# Minibinder variants against a Microbacterium cupin protein

The target is the (S)-ureidoglycine aminohydrolase cupin domain-containing protein from Microbacterium.

Target sequence: MTRLEPFQPLDVAAVDVAGISVPDDLRLEGEPSTGFIDVAVVGDTTVGIWEMTAGSMRDIEADEVFVVVSGEATVELIGEDGQVTRTIELRAGSLCRLETGMLTRWHVPVALRKVYILRDIEPEP

Starting binder: MTIEEILEEAMRRYGITRPMMDRLIKLLGSAEVVMDRIRNGDDGRDVPNLTAYIVYKMLKKFVNQ

A model of the two together, with the target as the first chain:
């Protein structure tokens, strides 16, 4: 299992992130796959790598920050009435925050790889 | 606790919304399957969606405390 060791840089592009086909009820266009791997826990955060191959899908987001390392995406934010309320364009170097419960559509023309950072939630005392 | 009570308490503690939990349940087939995998120590690496995997990890953490 790939792990980000202290003082040992990881080439994000070289990590094997075995993908699984996007399930039919999430798939919008093409035959995209997604894959992910957690590589480190740092304090109360988990750091990982996610990839989506070319295609389109809908998703429900969790609380995360990510940076795109390669590829491109257009991501639509879907409102309560099912209409697109915002659209963002992602490319290498894009830094983005997603919040729990956001409904999105991802349109990926060129396979996208991102590094994500998730808060590792502990029950409050 | 019943399975549903466990899910509801985990949702409250970790801020998991019902649609997110329902996503996990649907992808794995049922709440019973989800709980069986967790009780058997399954790490959930084959869960086919990152958000569902996150919910699985949170639920596993709650159950194993």

Every structure and every effect on binding described here comes from computation, not from experiment.

## Round 1: R23I

In helix 2, the binder's Arg23 lies against the target's Leu26 and Ile60 and forms a salt bridge with its Asp59. How does R23I change binding?

Result: It boosts predicted binding, and this variant becomes the reference, the best design so far. Ile23 only grazes the target's Leu26, so the salt bridge appears dispensable. Holding a charge beside hydrophobic side chains may cost more than the pairing repays.

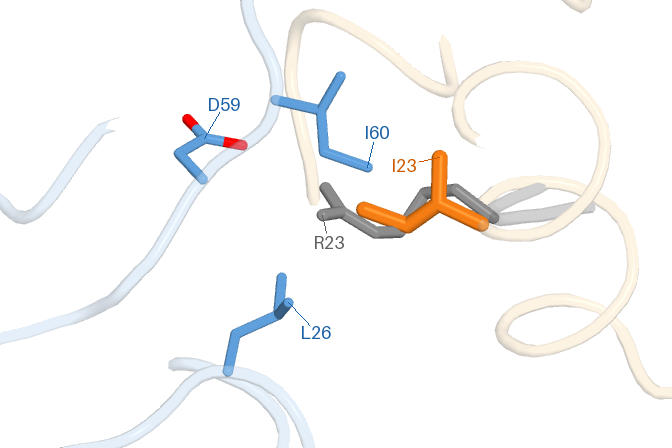
R23I beside the target's Leu26, Asp59 and Ile60, with the old side chain gray, the new one orange and target residues blue. Throughout, dashed lines are the polar contacts of just the one model drawn; some don't hold up in repeat predictions, and the text doesn't count them.

## Round 2: Y14W and Q65V

The binder's Tyr14, in helix 1, rests on the target's Ile121 and Glu122, while its terminal Gln65 has no lasting contact. Is binding better or worse with Y14W and Q65V?

Result: Worse, by prediction, so the reference stands. Trp14 keeps both target contacts and adds Pro123, and Val65 remains unengaged. These contacts do not explain the decline.

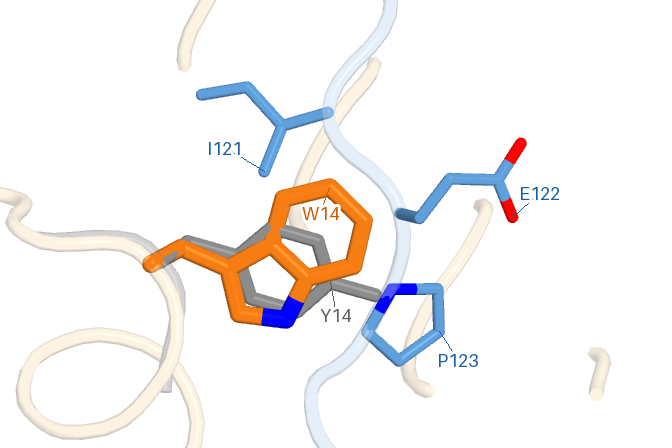
Y14W with the target's Ile121, Glu122 and Pro123.

## Round 3: R13Y and Y14W

In the binder's helix 1, Arg13 touches the target's Pro125, and Tyr14 its Ile121 and Glu122. What is the outcome of R13Y with Y14W?

Result: Essentially unchanged predicted binding, and neither mutation is kept. Tyr13 finds no stable partner, while Trp14 meets the target's Arg119 and Ile121. Tryptophan offers no evident advantage in either pairing.

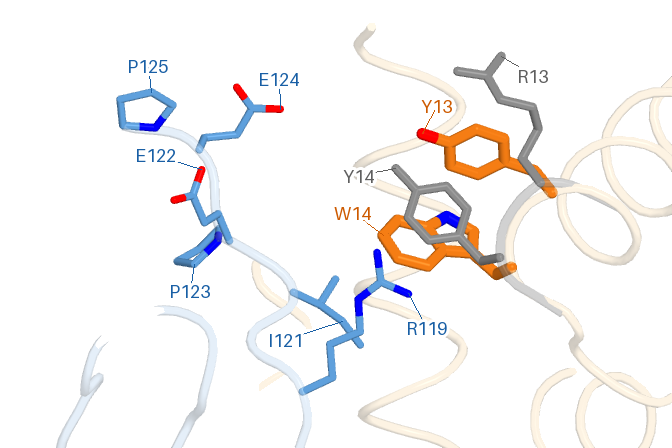
R13Y and Y14W near the target's Arg119 and Ile121 through Pro125.

## Round 4: M58R

The binder's Met58, in helix 4, leans on the target's Ile121. What does M58R do to binding?

Result: It strengthens modelled binding and joins the reference. Arg58 still contacts Ile121, and the binder's Arg13 gains contact with the target's Pro123. Other models of the complex show Arg58 hydrogen-bonding to the target's Arg119 backbone, which may explain the benefit.

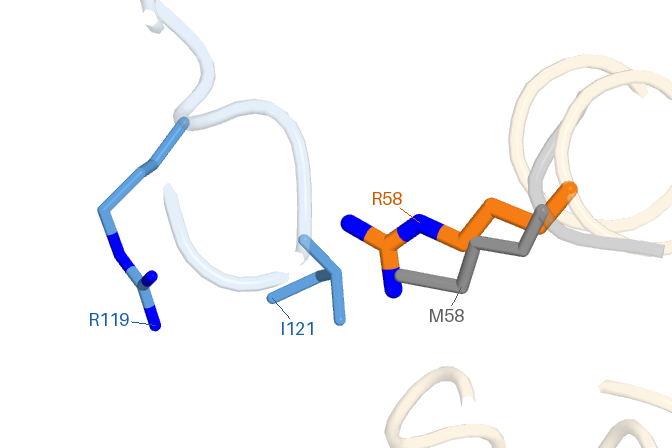
M58R with the target's Arg119 and Ile121.

## Round 5: I23M and L50H

The reference's Ile23 touches the target's Ile60, and its Leu50, in helix 4, sits against the target's Phe36, Trp50 and Tyr116. Do I23M and L50H leave binding better or worse?

Result: Far better in the prediction, and both are carried forward. Met23 spans the target's Leu26 and Ile60, while His50 keeps the aromatic contacts and hydrogen-bonds to Tyr116. Fuller packing and the new bond could each help, but their shares cannot be separated.

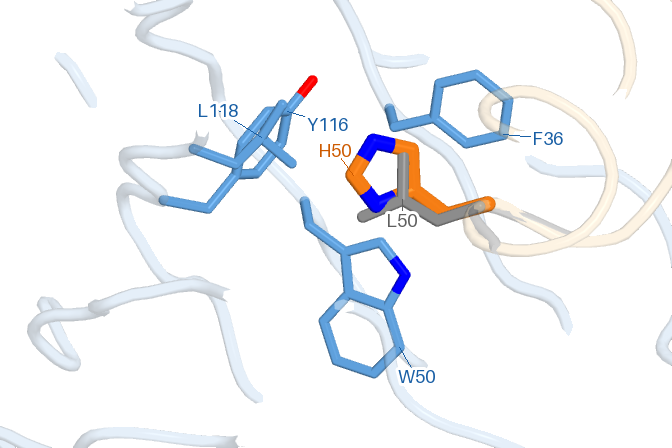
L50H among the target's Phe36, Trp50, Tyr116 and Leu118.

## Round 6: P19E

The binder's Pro19, in helix 2, just brushes the target's Ile60. How would you characterise binding after P19E?

Result: Computed binding is about the same, and proline stays. Glu19 is just as marginal to Ile60, suggesting that this position contributes little.

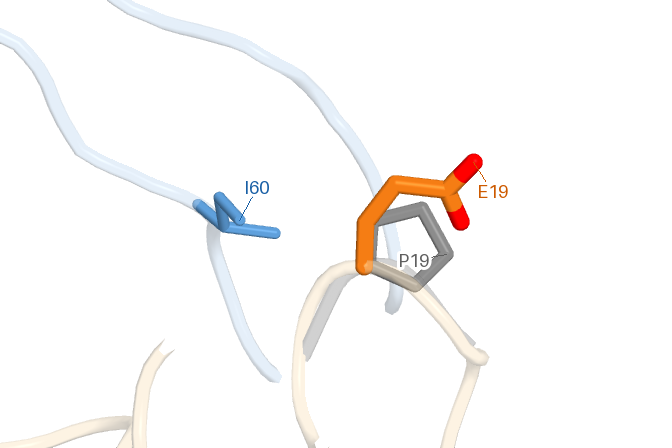
P19E near the target's Ile60.

## Round 7: Y14I and T51H

The binder's Tyr14 lies on the target's Ile121 and Pro123. Its Thr51, in helix 4, touches the target's Ile60 and hydrogen-bonds to that residue's backbone. How do Y14I and T51H change binding?

Result: They sharply erode predicted binding and are discarded. Ile14 only skims the target's Ile121 and Glu122. His51 keeps the backbone bond, adds bonds to the target's Asp59 and Glu64, and contacts Ile60 through Ala62. Lost aromatic packing or crowding by histidine could outweigh the extra bonds.

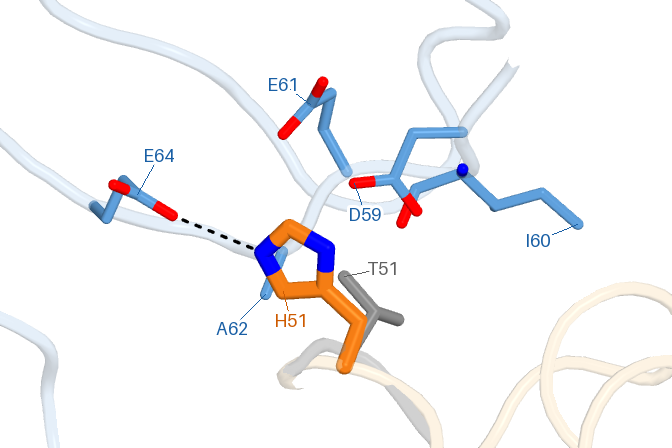
T51H with the target's Asp59 through Ala62 and Glu64.

## Round 8: M23R

The binder's Met23 covers the target's Leu26 and Ile60. Is binding better or worse with M23R?

Result: Worse, as modelled, so methionine remains. Arg23 keeps those contacts and restores the salt bridge to the target's Asp59, but sits near the target's own Arg58. Repulsion may offset the bridge, consistent with round 1.

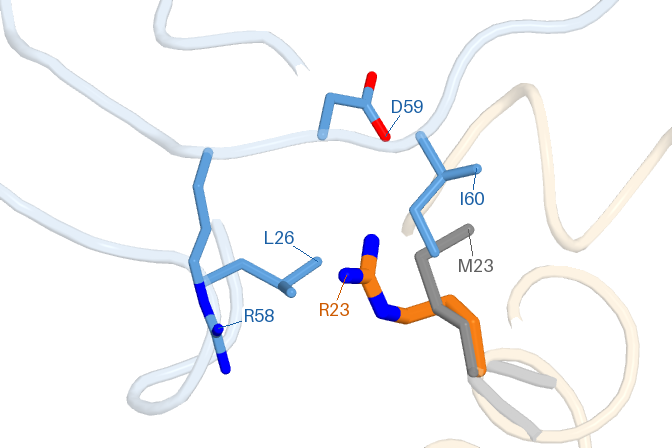
M23R with the target's Leu26, Arg58, Asp59 and Ile60.

## Round 9: R13I and I54V

The binder's Arg13 now has no persistent contact, while its Ile54, in helix 4, meets the target's Leu118. What outcome follows R13I with I54V?

Result: Little change in expected binding, and the reference holds. Ile13 grazes the target's Pro123 and Val54 scarcely reaches Leu118. A smaller hydrophobic residue at 54 seems tolerable, at least in this pairing.

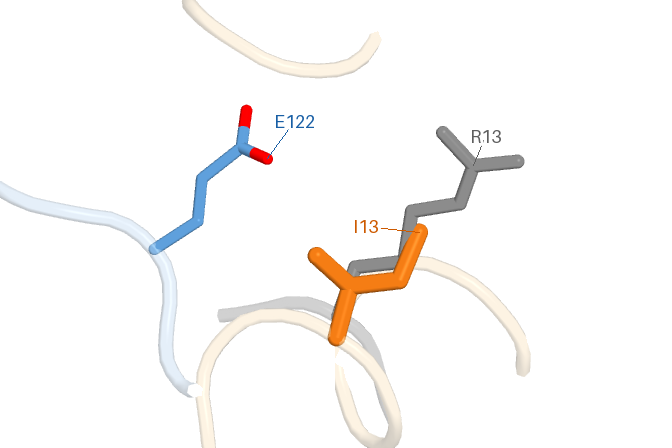
R13I near the target's Glu122.

## Round 10: R45K

Arg45, in a binder loop, makes glancing contact with the target's Ile20. How does R45K affect binding?

Result: It leaves predicted binding about as is and is not adopted. Lys45 keeps the positive charge and only brushes the target's Met1 and Phe36, probably too lightly to matter.

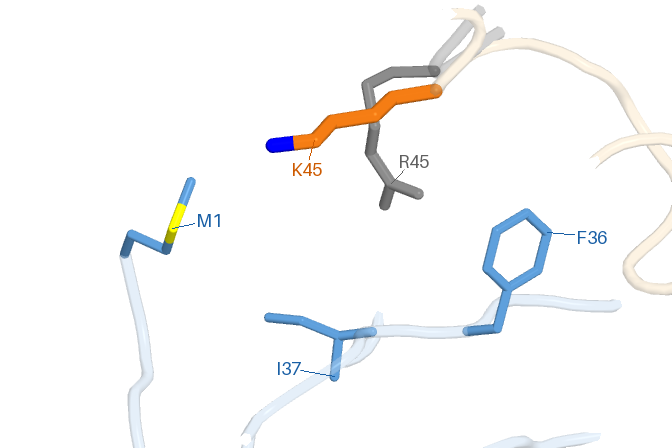
R45K with the target's Met1, Phe36 and Ile37.

## Round 11: D46V and N49W

In the same binder loop, Asp46 skims the target's Ile20, while Asn49 touches the target's Leu26 and hydrogen-bonds to its Asp59. With D46V and N49W, does the binder hold the target more or less tightly than the reference does?

Result: Far less tightly, by computation, and both mutations are dropped. Val46 has no steady partner. Trp49 retains both of asparagine's interactions and spreads over the target's Val22, Pro23, Thr34 and Met57, but the binder's Pro48 loses its contact with Pro23. Either the bulky ring or the loss of aspartate may distort the loop.

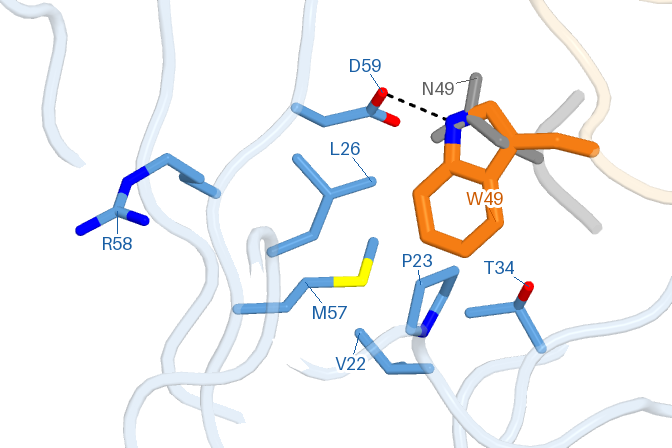
N49W amid the target's Val22, Pro23, Leu26, Thr34, Met57 and Asp59.

## Round 12: R45E

The binder's Arg45 has only its faint contact with the target's Ile20. What is the outcome of reversing its charge with R45E?

Result: Much the same modelled binding, so arginine stays. Glu45 also grazes Ile20, and charge appears unimportant at this peripheral site.

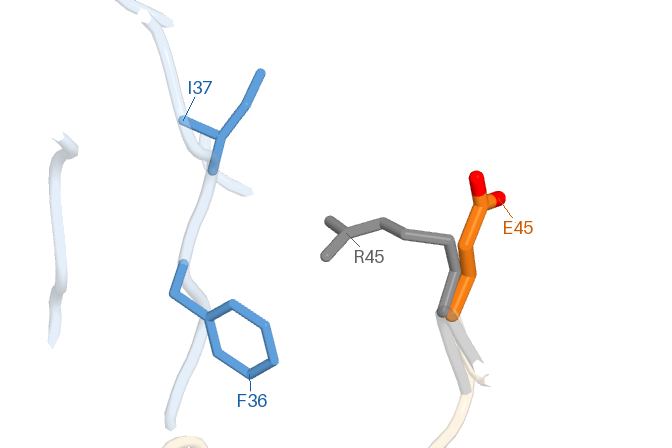
R45E near the target's Phe36 and Ile37.

## Round 13: H50W

The binder's His50 nestles against the target's Phe36, Trp50 and Tyr116, hydrogen-bonding to the tyrosine. What does H50W do to binding?

Result: It leaves expected binding roughly level, and histidine is retained. The new tryptophan preserves these interactions and reaches the target's Glu64 and Leu118, while the binder's Arg13 picks up the target's Pro123. Either hydrogen-bonding ring seems to suit the site, with no reward for extra size.

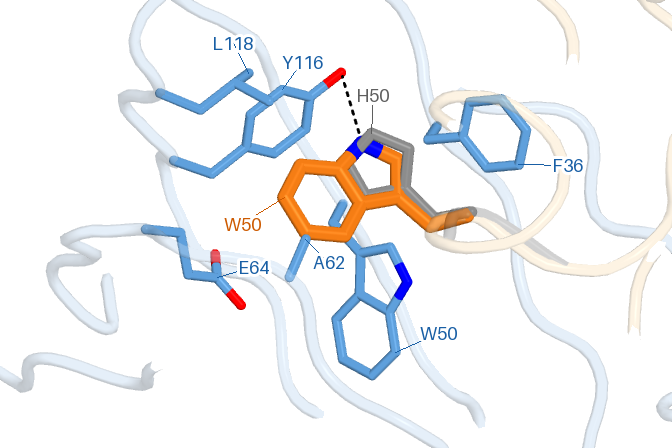
H50W among the target's Phe36, Trp50, Glu64, Tyr116 and Leu118.

## Round 14: T51I and R58V

The binder's Thr51 and Arg58 hydrogen-bond to the target's backbone at Ile60 and Arg119, and touch its Ile60 and Ile121, respectively. Is binding better or worse with T51I and R58V?

Result: Worse in the prediction, and neither is kept. Ile51 contacts the target's Ile60 and Ala62, and Val58 its Ile121, but both hydrogen bonds vanish. Their loss plausibly outweighs gains at the binder's Arg13, which touches the target's Pro123 and forms a backbone-to-backbone bond with its Glu124.

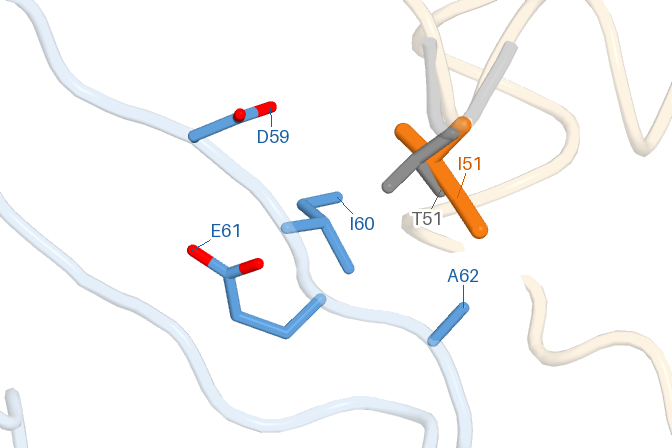
T51I with the target's Asp59 through Ala62.

## Round 15: R58Y

The binder's Arg58 lies along the target's Ile121 and bonds to its Arg119 backbone. How would you characterise binding after R58Y?

Result: About unchanged, as computed, so the reference stands. Tyr58 loses the bond but keeps the Ile121 contact, where its broad ring may compensate.

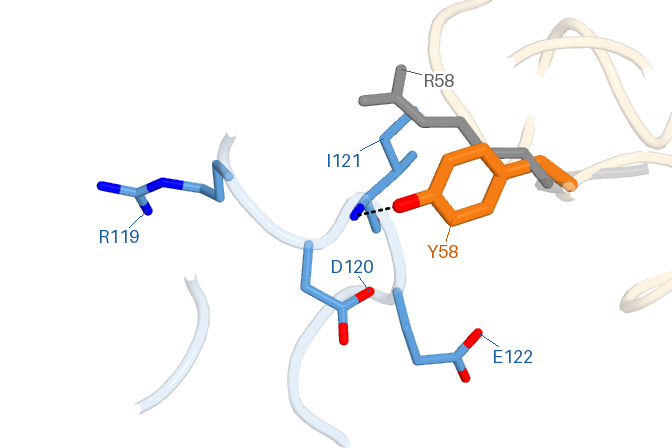
R58Y beside the target's Arg119 through Glu122.

## Round 16: M20E and M23I

In the binder's helix 2, Met20 rests on the target's Ala62 and Thr100, and Met23 on its Leu26 and Ile60. How do M20E and M23I change binding?

Result: They greatly weaken predicted binding and are set aside. Ile23 keeps both partners, whereas Glu20 only skims the target's Ile60, Glu61, Ala62 and Thr100. Lost packing and a negative charge near Glu61 are plausible causes, though M23I may contribute too.

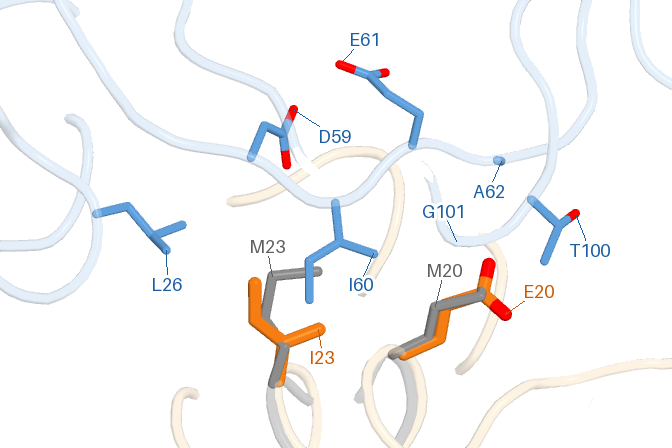
M20E and M23I with the target's Leu26, Asp59 through Ala62, and Thr100.

## Round 17: L27W

The binder's Leu27, in helix 2, sits against the target's Pro23. Does L27W leave binding better or worse?

Result: Far worse, as modelled, so leucine stays. Trp27 still touches Pro23, and the binder's Pro48 backbone gains a hydrogen bond to the target's Thr34. However, the binder's Met23 and Asn49 both lose the target's Leu26, suggesting that the large ring pries this patch apart.

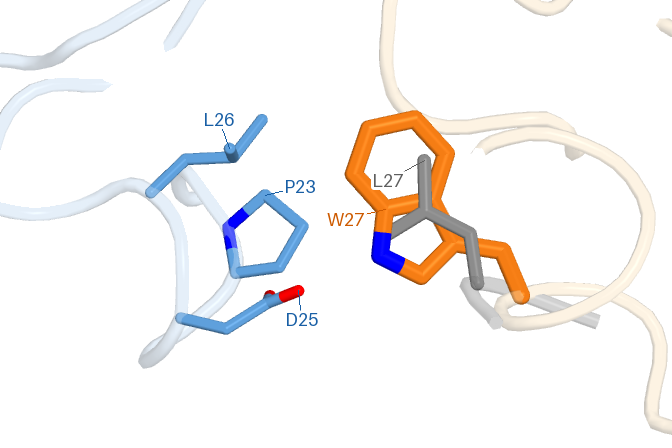
L27W with the target's Pro23, Asp25 and Leu26.

## What this target wants from a binder

The best design carries R23M, L50H and M58R relative to the start. It is predicted to bind far better, with a confidently modelled interface.

Final sequence: MTIEEILEEAMRRYGITRPMMDMLIKLLGSAEVVMDRIRNGDDGRDVPNHTAYIVYKRLKKFVNQ

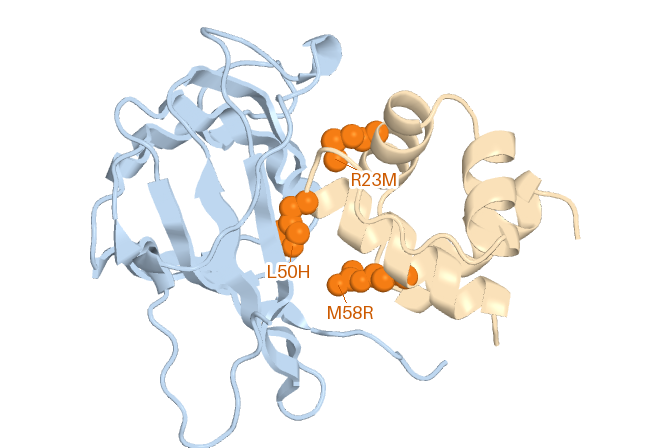
The final complex, with the target pale blue, the binder pale orange and side chains that differ from the start as orange spheres.

On the binder's helix 2, the predictions favor hydrophobic side chains of moderate size: Met20 against the target's Ala62 and Thr100, Met23 across its Leu26 and Ile60, and Leu27 on its Pro23. In the binder's loop, Pro48 also meets that proline, and Asn49 bonds to the target's Asp59.

On helix 4, they favor a hydrogen-bonding ring, histidine or tryptophan, at 50 for the target's aromatic cluster; small, polar Thr51 for the target's Ile60 backbone; and arginine or tyrosine at 58 along its Ile121. The binder also keeps Tyr14 on Ile121, Ile54 on the target's Leu118, and the untested Tyr53 and Lys57, which meet the target's Phe36 and Asp38.

Binder positions 13, 19 and 45 appear tolerant. The predictions disfavor arginine at 23 and tryptophan at 27. Less certainly, because the mutations come in pairs, they argue against glutamate at 20, bulk at 49 and replacing Thr51. Added contacts alone do not ensure better predicted binding, particularly when neighboring contacts are lost.